# Fitting a nanobody to a DUF1905 domain-containing protein

A phenylalanine on a loop of the target, a DUF1905 domain-containing protein, is ringed by side chains from the nanobody that serves as our binder. All structures and binding changes described here are computed predictions, not laboratory observations.

Target sequence: MSEIVRFAAPLLHWELGDFAGLGYVSITGEAEEAIRGHELMRRLELGKRRGFGSVKVNVSLGDSRWSTSVFPQKEGGWFLPVKKAIQRAEGLEEGDLLEIELELL

Starting binder sequence: QLQLVESGGGLVQAGGSMRLSCAASGSILNDEMGWHRQAPGKQRELVAAIVFAFTRYDDSVKGRFTISRDNTKNTVYLQMNSLKVEDTAVYYCARESIESGYEYYWGQGTQVTVSS

Predicted starting complex, target first:
């Protein structure tokens, strides 16, 4: 049984480097806590930390569905990358409020 | 299949520096890359990880080690400064796609030995 997390967050863009123009959202609040709980259970099942501590997800946004990971942020919360192809397909611009569903894997 | 090849290990005196490289046979742009190490009699442990522009370090190496990547060369580096005898270990490059399931790919490892 996969855990489902739903939230809304604004689309942000990275400004510099090889990743300039890469979109992402920051995940906080109840959604953050759910992802953290899921990651902890996965880690306990495996018996050790798996590097960055990412969680694999299937994402639903508008008509788009894809697989990626969410990553813990140093200050708390998680970030979810939103690649350019998805932004174009969904007509997204920086600052748009995104309604997102994650299936935690 | 993606291959990972570590290089740059060897013998170094305490207080010295060393740079490890991990060359991948394919693109690492959408991958979590990391360095892990295994000292004799201990479990393999995370040293540093990088995904996109974000980095994470084990507390024992913070301020001394720097992970970086060159996406055009599909290569990840570990710059190790102010080396200590306790840094002696086999260092492994690791890779996990952000888009695939939970599956780490490992290099063969490179020995780092820090003498007093």
């Amino acid at each position: 049984m996969s855990e489902i997390v739903r939230f809304a967050a604004p689309l942000l863009h990275w400004e510099l480097g090889d990743f300039a123009g890469l979109g992402y959202v920051s995940i906080t609040g109840e959604a953050e806590e759910a992802i953290r709980g899921h990651e902890l259970m996965r880690r306990l099942e495996l018996g050790k930390r798996r590097g960055f501590g990412s969680v694999k997800v299937n994402v639903s946004l508008g008509d788009s569905r894809w697989s990626t990971s969410v990553f813990p942020q140093k200050e708390g919360g998680w970030f979810l990358p939103v690649k350019k192809a998805i932004q174009r397909a969904e007509g997204l611009e920086e600052g748009d409020l995104l309604e997102i569903e994650l299936e935690l894997l | 299949q993606l291959q990972l090849v570590e290089s740059g290990g060897g013998l170094v005196q305490a207080g010295g520096s060393m740079r490890l490289s991990c060359a991948a046979s394919g693109s690492i742009l959408n991958d979590e890359m990391g360095w892990h190490r295994q000292a004799p009699g201990k479990q393999r442990e995370l040293v540093a990880a990088i995904v996109f522009a974000f980095t994470r370090y084990d507390d024992s190496v913070k301020g001394r080690f720097t992970i970086s990547r060159d996406n055009t060369k599909n290569t990840v580096y570990l710059q190790m400064n102010s080396l200590k005898v306790e840094d002696t270990a086999v260092y492994y490059c690791a890779r996990e796609s952000i888009e695939s399931g939970y599956e780490y790919y490992w290099g063969q490892g490179t020995q780092v030995t820090v003498s007093s």

Numbering is sequential along each chain and follows no antibody scheme. The loop phenylalanine is target Phe52, distinct from the binder's own Phe52. With target Trp14, Phe19, Leu22, Phe71, Phe79 and Pro81, it offers a hydrophobic surface to CDR2, the binder's second recognition loop. CDR3 meets a more polar region around target Arg50, Lys56 and Ser69.

Each candidate is made from, and compared with, the parent sequence, meaning the best design so far.

## Candidate 1

What do Thr55Ile in CDR2 and Ser100Met in CDR3 do to the starting binder?

Result: They are predicted to impair binding. Binder position 55 only grazes the target with either side chain. Met100 lacks the serine's backbone hydrogen bond to target Lys56, although binder Gly101 gains one, and binder Glu96 stops packing against that lysine. The rearrangement around Lys56 may be the cost.

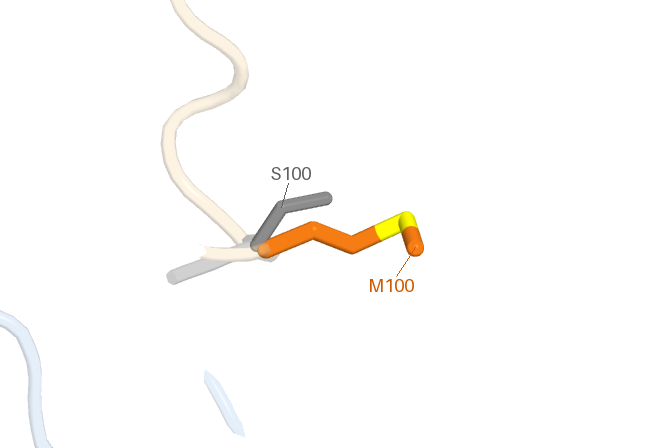
Ser100Met is shown with the old side chain gray and the new one orange; target residues, blue in close-ups, are too distant to appear here. Dashes in these pictures mark polar contacts in a single prediction; a bond that most other predictions lack is treated as absent in the text.

## Candidate 2

How does the binder fare with Ile50Thr in CDR2 and Tyr104Asp in CDR3?

Result: Impaired binding is predicted. Both original residues touch the target only lightly, yet target Lys56 loses its salt bridge to binder Glu96 and its backbone hydrogen bond with binder Ser100. The replaced side chains may help position the binding loops.

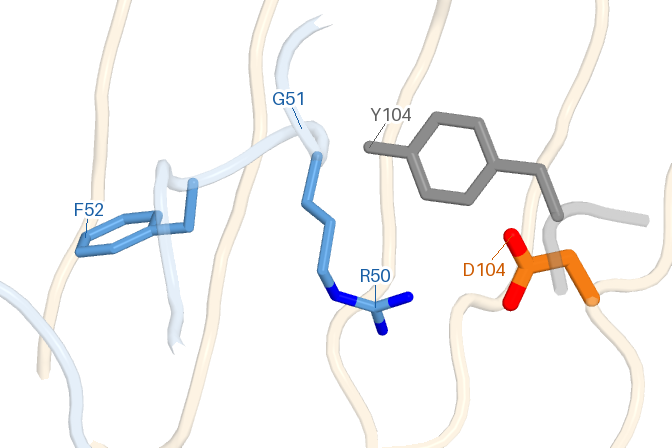
Tyr104Asp appears with target Arg50, Gly51 and Phe52.

## Candidate 3

What follows from Ser100Tyr and Tyr102Gln, both in CDR3?

Result: The pair is predicted to impair binding. Binder Tyr102 lies against target Arg42, Arg50, Lys56 and Leu105 and hydrogen-bonds to the target backbone, whereas glutamine keeps only the Lys56 packing. Tyr100 makes no lasting contact in place of the serine's hydrogen bond. A broad ring probably suits these long target side chains better than an amide does.

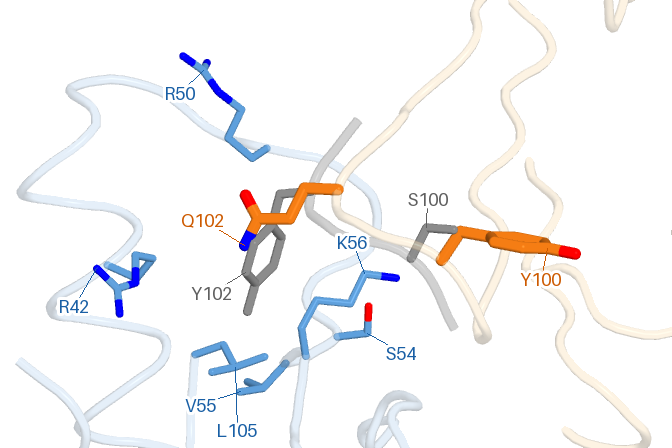
Tyr102Gln and Ser100Tyr are drawn with target residues including Arg42, Arg50, Lys56 and Leu105.

## Candidate 4

What is the effect of Arg56Tyr in CDR2 with Ile98Val in CDR3?

Result: This combination is predicted to impair binding severely. Binder Arg56 sits near the like-charged target Arg49 but also rests on target Phe52, and tyrosine holds no stable contact there. Val98 still meets target Phe71 but lacks the isoleucine's backbone hydrogen bonds with target Ser69. Any relief of repulsion seems outweighed, though neither mutation can be blamed alone.

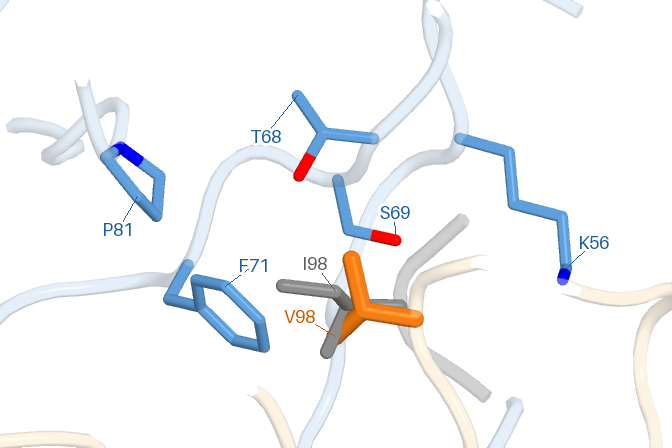
Ile98Val is shown among target Lys56, Thr68, Ser69, Phe71 and Pro81.

## Candidate 5

Suppose CDR2 takes Ala49Phe and CDR3 takes Ser100Trp. What happens?

Result: Predicted binding is greatly impaired. In the parent sequence, Ala49 sits against target Phe52 and Ser100 has a backbone hydrogen bond to target Lys56. The candidate cannot be placed reliably on the target, so crowding by the large rings is only a possibility.

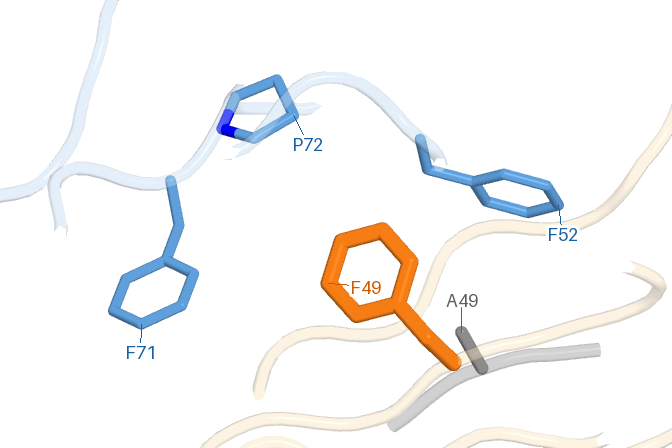
Ala49Phe appears beside target Phe52, Phe71 and Pro72.

## Candidate 6

How do Leu29Glu in CDR1 and Val51Leu in CDR2 compare with the parent sequence?

Result: They are predicted to impair binding. Charged Glu29 gives up the leucine's hydrophobic contact with target Phe19. Leu51 keeps the valine's contact with target Phe71 but loses target Phe52. The whole binder shifts, and its Glu32 no longer hydrogen-bonds to the target Phe52 backbone, suggesting a disturbed fit around that ring.

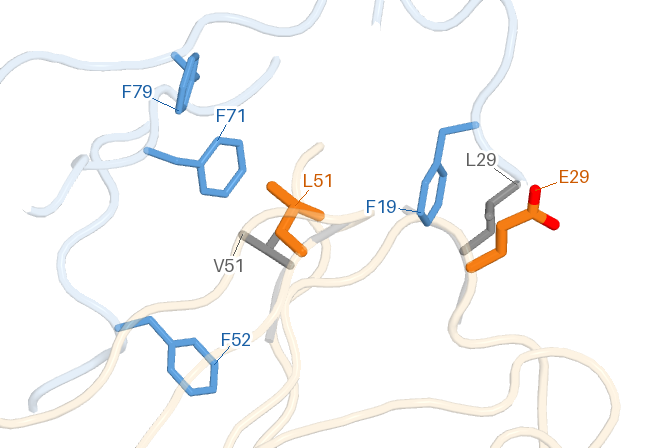
Val51Leu and Leu29Glu are drawn with target Phe19, Phe52, Phe71 and Phe79.

## Candidate 7

What does Phe54Leu in CDR2 do on its own?

Result: It is predicted to improve binding, and it joins the parent sequence. Leucine nestles against target Trp14, Phe52 and Phe79, just as phenylalanine does, while binder Ala53 moves from target Phe19 to Trp14. The contacts alone do not explain the gain, but a smaller, branched side chain may settle more easily among these rings.

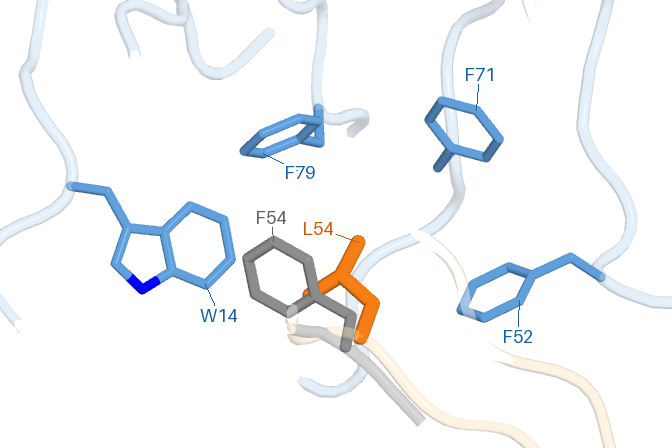
Phe54Leu is shown with target Trp14, Phe52, Phe71 and Phe79.

## Candidate 8

Where do Ala49Tyr in CDR2 and Ser100Asp in CDR3 take the design?

Result: The prediction is impaired binding. Tyr49 presses on target Phe52, which alanine now only brushes, and Asp100 loses the backbone hydrogen bond to target Lys56. Binder Glu32 finds new partners, including that lysine, but target Phe52 loses its hydrogen bond with Glu32 and its packing with binder Val51. The tyrosine may be displacing its neighbours.

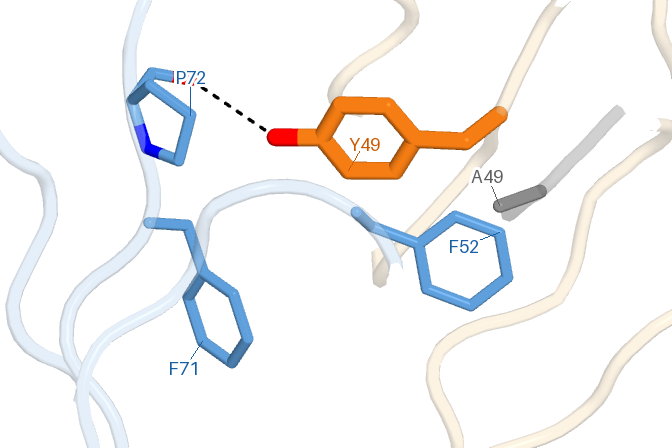
Ala49Tyr appears with target Phe52, Phe71 and Pro72.

## Candidate 9

What comes of pairing Leu54Glu in CDR2 with Ile98Tyr in CDR3?

Result: Together they are predicted to impair binding sharply. Glu54 loses target Trp14 and sets a charge against target Phe52 and Phe79, probably at a cost in shedding water. Tyr98 reaches target Thr68 and Pro81 but forfeits the isoleucine's Phe71 packing and Ser69 hydrogen bonds. Binder Ser97 and Ser100 also lose their bonds to target Lys56.

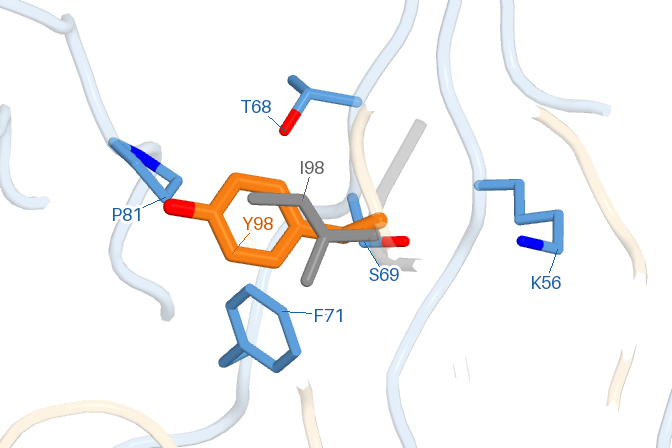
Ile98Tyr is drawn among target Lys56, Thr68, Ser69, Phe71 and Pro81.

## Candidate 10

How does the binder respond to Val51Met and Arg56Ile in CDR2?

Result: A large impairment of binding is predicted. Both parent residues lean on target Phe52, and binder Arg56 now also hydrogen-bonds to its backbone. An isoleucine side chain cannot hydrogen-bond, but the modelled complex is too uncertain to show what is lost.

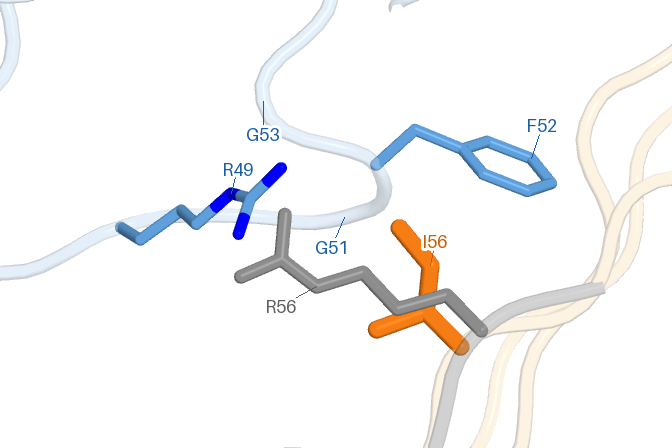
Arg56Ile is shown beside target Arg49, Gly51, Phe52 and Gly53.

## Candidate 11

What if Val51Met comes with Glu99Asn in CDR3 instead?

Result: This pairing, too, is predicted to impair binding greatly. Met51 retains target Phe52 and Phe71 and adds Pro72, but Asn99 loses the glutamate's contact with target Ser67, and binder Leu54 leaves target Trp14. The longer methionine may gain reach at the expense of nearby packing.

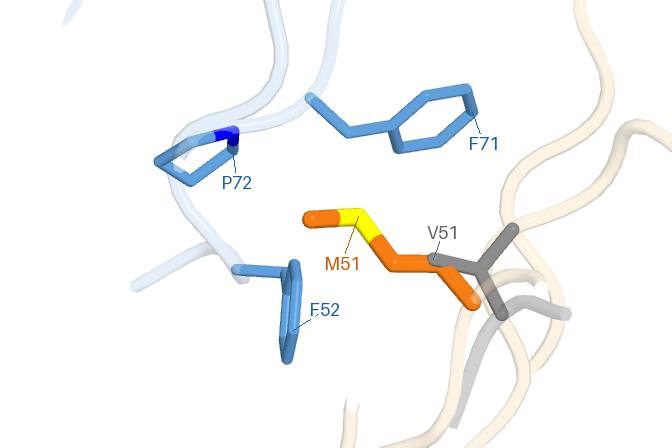
Val51Met appears with target Phe52, Phe71 and Pro72.

## Candidate 12

What do Tyr102Leu and Tyr104His do in CDR3?

Result: These mutations are predicted to impair binding. Neither new residue stays in contact with the target. Binder Tyr104 has only glancing contacts to lose, but Tyr102 spans target Arg42, Arg50, Lys56 and Leu105, which suggests that hydrophobicity alone cannot replace its ring.

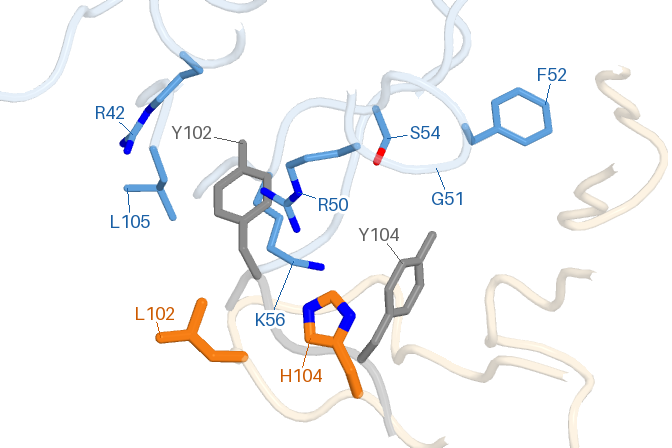
Tyr102Leu and Tyr104His are drawn with target residues including Arg42, Arg50, Phe52, Lys56 and Leu105.

## Candidate 13

How do Val51Leu and Ala53Leu in CDR2 affect the design?

Result: Binding is predicted to be severely impaired. In the parent sequence, Val51 fits against target Phe52 and Phe71, and Ala53 against target Trp14. The leucines may overfill this space, though no dependable arrangement emerges to confirm it.

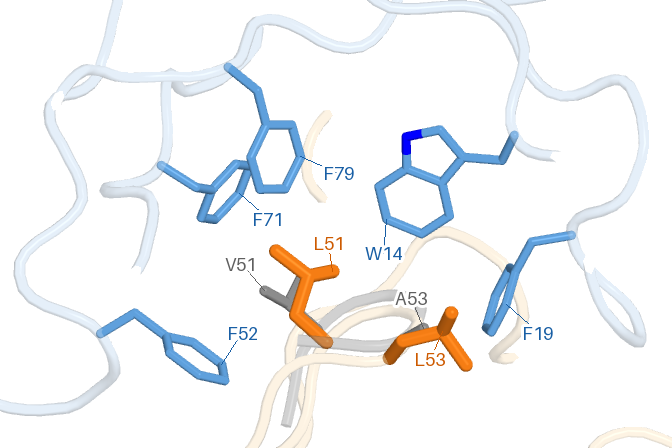
Val51Leu and Ala53Leu are shown with target Trp14, Phe19, Phe52, Phe71 and Phe79.

## Candidate 14

What is the effect of Gly101Leu alone in CDR3?

Result: It is predicted to leave binding essentially unchanged, and the parent sequence keeps glycine. Glycine skims target Lys56, and leucine only skims Lys56 and Leu105, so the added bulk appears to find little to do. Binder Asn71 regains a hydrogen bond to target Asp18 without evident benefit.

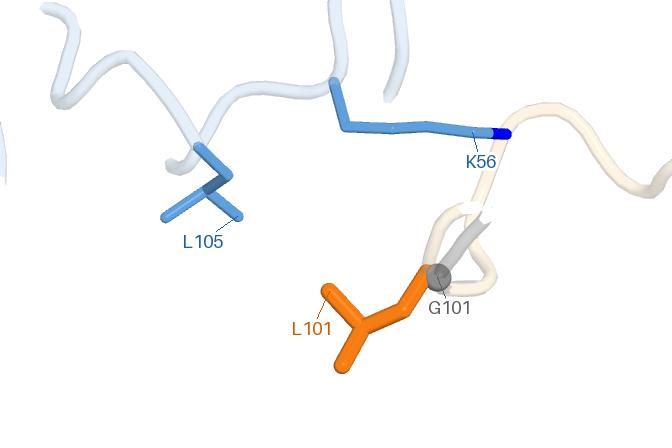
Gly101Leu appears near target Lys56 and Leu105.

## Candidate 15

What happens with Phe52Glu and Ala53Ser in the binder's CDR2?

Result: They are predicted to impair binding heavily. Binder Phe52 lies among target Phe19, Leu22, Phe71, Phe79 and Pro81, with binder Ala53 against target Trp14. The new contacts cannot be assigned with confidence, but a carboxylate is probably a poor match for such oily surroundings.

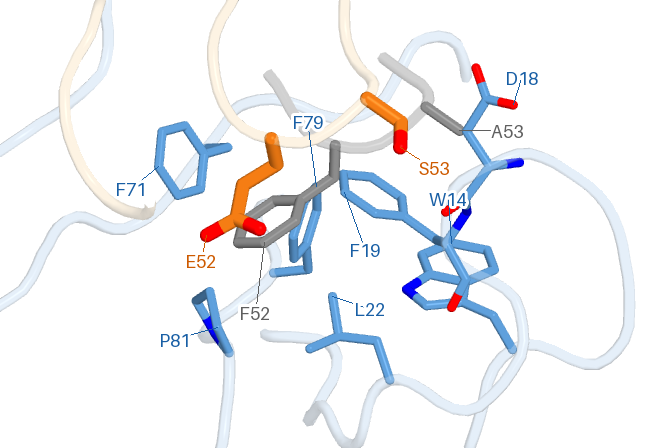
Phe52Glu and Ala53Ser are drawn with target residues including Trp14, Phe19, Leu22, Phe71 and Phe79.

## Candidate 16

How does Glu32His in CDR1 fare alongside Ala49Leu in CDR2?

Result: The prediction is greatly impaired binding. Binder Glu32 lies against target Phe52 and hydrogen-bonds to its backbone, while binder Ala49 lightly touches the same residue. Losing that bond or crowding the ring could be responsible, but the candidate's placement is too doubtful to tell.

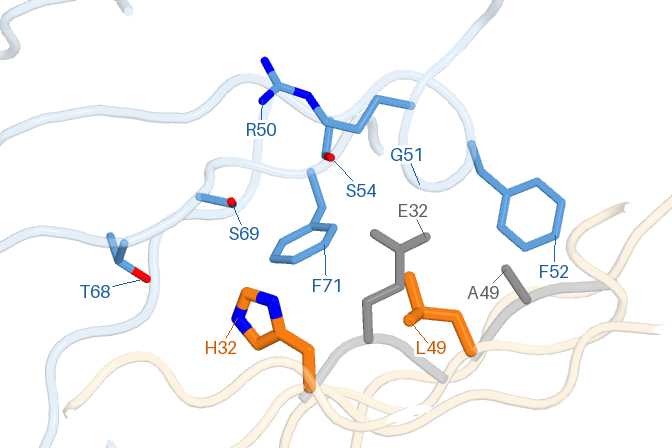
Glu32His and Ala49Leu are shown with target residues including Gly51, Phe52, Ser54 and Phe71.

## Candidate 17

What follows from Phe52Tyr in CDR2 with Ile98Val in CDR3?

Result: The pair is predicted to improve binding, and both mutations are carried forward. Tyr52 preserves the ring's contacts with target Phe19, Leu22, Phe71, Phe79 and Pro81. Val98 keeps target Phe71 and the Ser69 hydrogen bonds, adding packing against target Thr68 and a backbone hydrogen bond to target Lys56. Neither mutation is isolated, but the contrast with candidate 4 suggests that the valine's fit depends on the residues accompanying it.

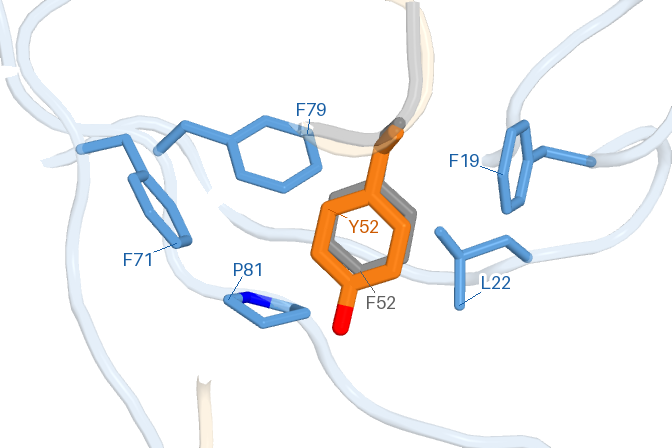
Phe52Tyr appears among target Phe19, Leu22, Phe71, Phe79 and Pro81.

## Candidate 18

What do Ala53Gly in CDR2 and Gly101Pro in CDR3 bring?

Result: Improved binding is predicted, and both enter the parent sequence. Gly53 trades the alanine's packing against target Trp14 for faint contact with Trp14 and Phe19. Pro101, like glycine, hardly reaches target Lys56. However, neighbouring binder Tyr102 gains a hydrogen bond to target Arg42 and packing against target Val55. Because glycine frees a backbone and proline restrains it, the benefit may come from loop shape.

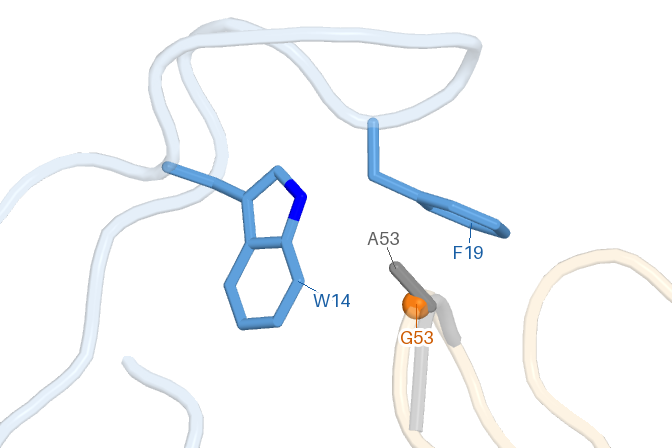
Ala53Gly is shown beside target Trp14 and Phe19.

## What this target wants from a binder

The best design is candidate 18, which carries Phe52Tyr, Ala53Gly, Phe54Leu, Ile98Val and Gly101Pro. Together they are predicted to improve binding greatly over the start, and the interface is modelled with confidence.

Final binder sequence: QLQLVESGGGLVQAGGSMRLSCAASGSILNDEMGWHRQAPGKQRELVAAIVYGLTRYDDSVKGRFTISRDNTKNTVYLQMNSLKVEDTAVYYCARESVESPYEYYWGQGTQVTVSS

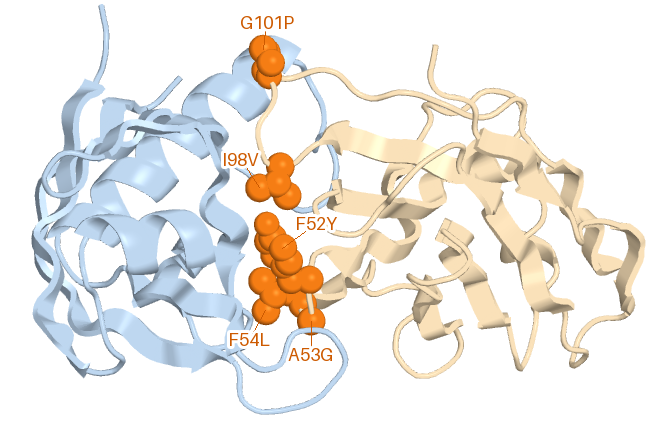
The whole final complex shows the target in pale blue and the binder in pale orange, with side chains that differ from the start as orange spheres.

On the target's hydrophobic surface, the predictions favor an aromatic ring at binder position 52, leucine at 54 and a very small residue between them, with binder Leu29 against target Phe19. Around target Phe52, they favor keeping binder Glu32 and Arg56 for hydrogen bonding and compact Ala49 and Val51 for packing.

On the polar side, they favor binder Glu96 for salt bridges to target Arg50 and Lys56, a branched aliphatic residue at 98 whose backbone pairs with target Ser69, and serines at 97 and 100 with backbone bonds to target Lys56. Binder position 101 accepts proline, and 102 does best as tyrosine.

The predictions argue against negative charge at binder positions 29, 52 and 54, extra bulk at 49 and 51, and replacement of Arg56, Ser100 or Tyr102. Those cautions all come from paired mutations, so they point to a pattern more than to individual causes: close hydrophobic packing without crowding, with the backbone hydrogen bonds left intact.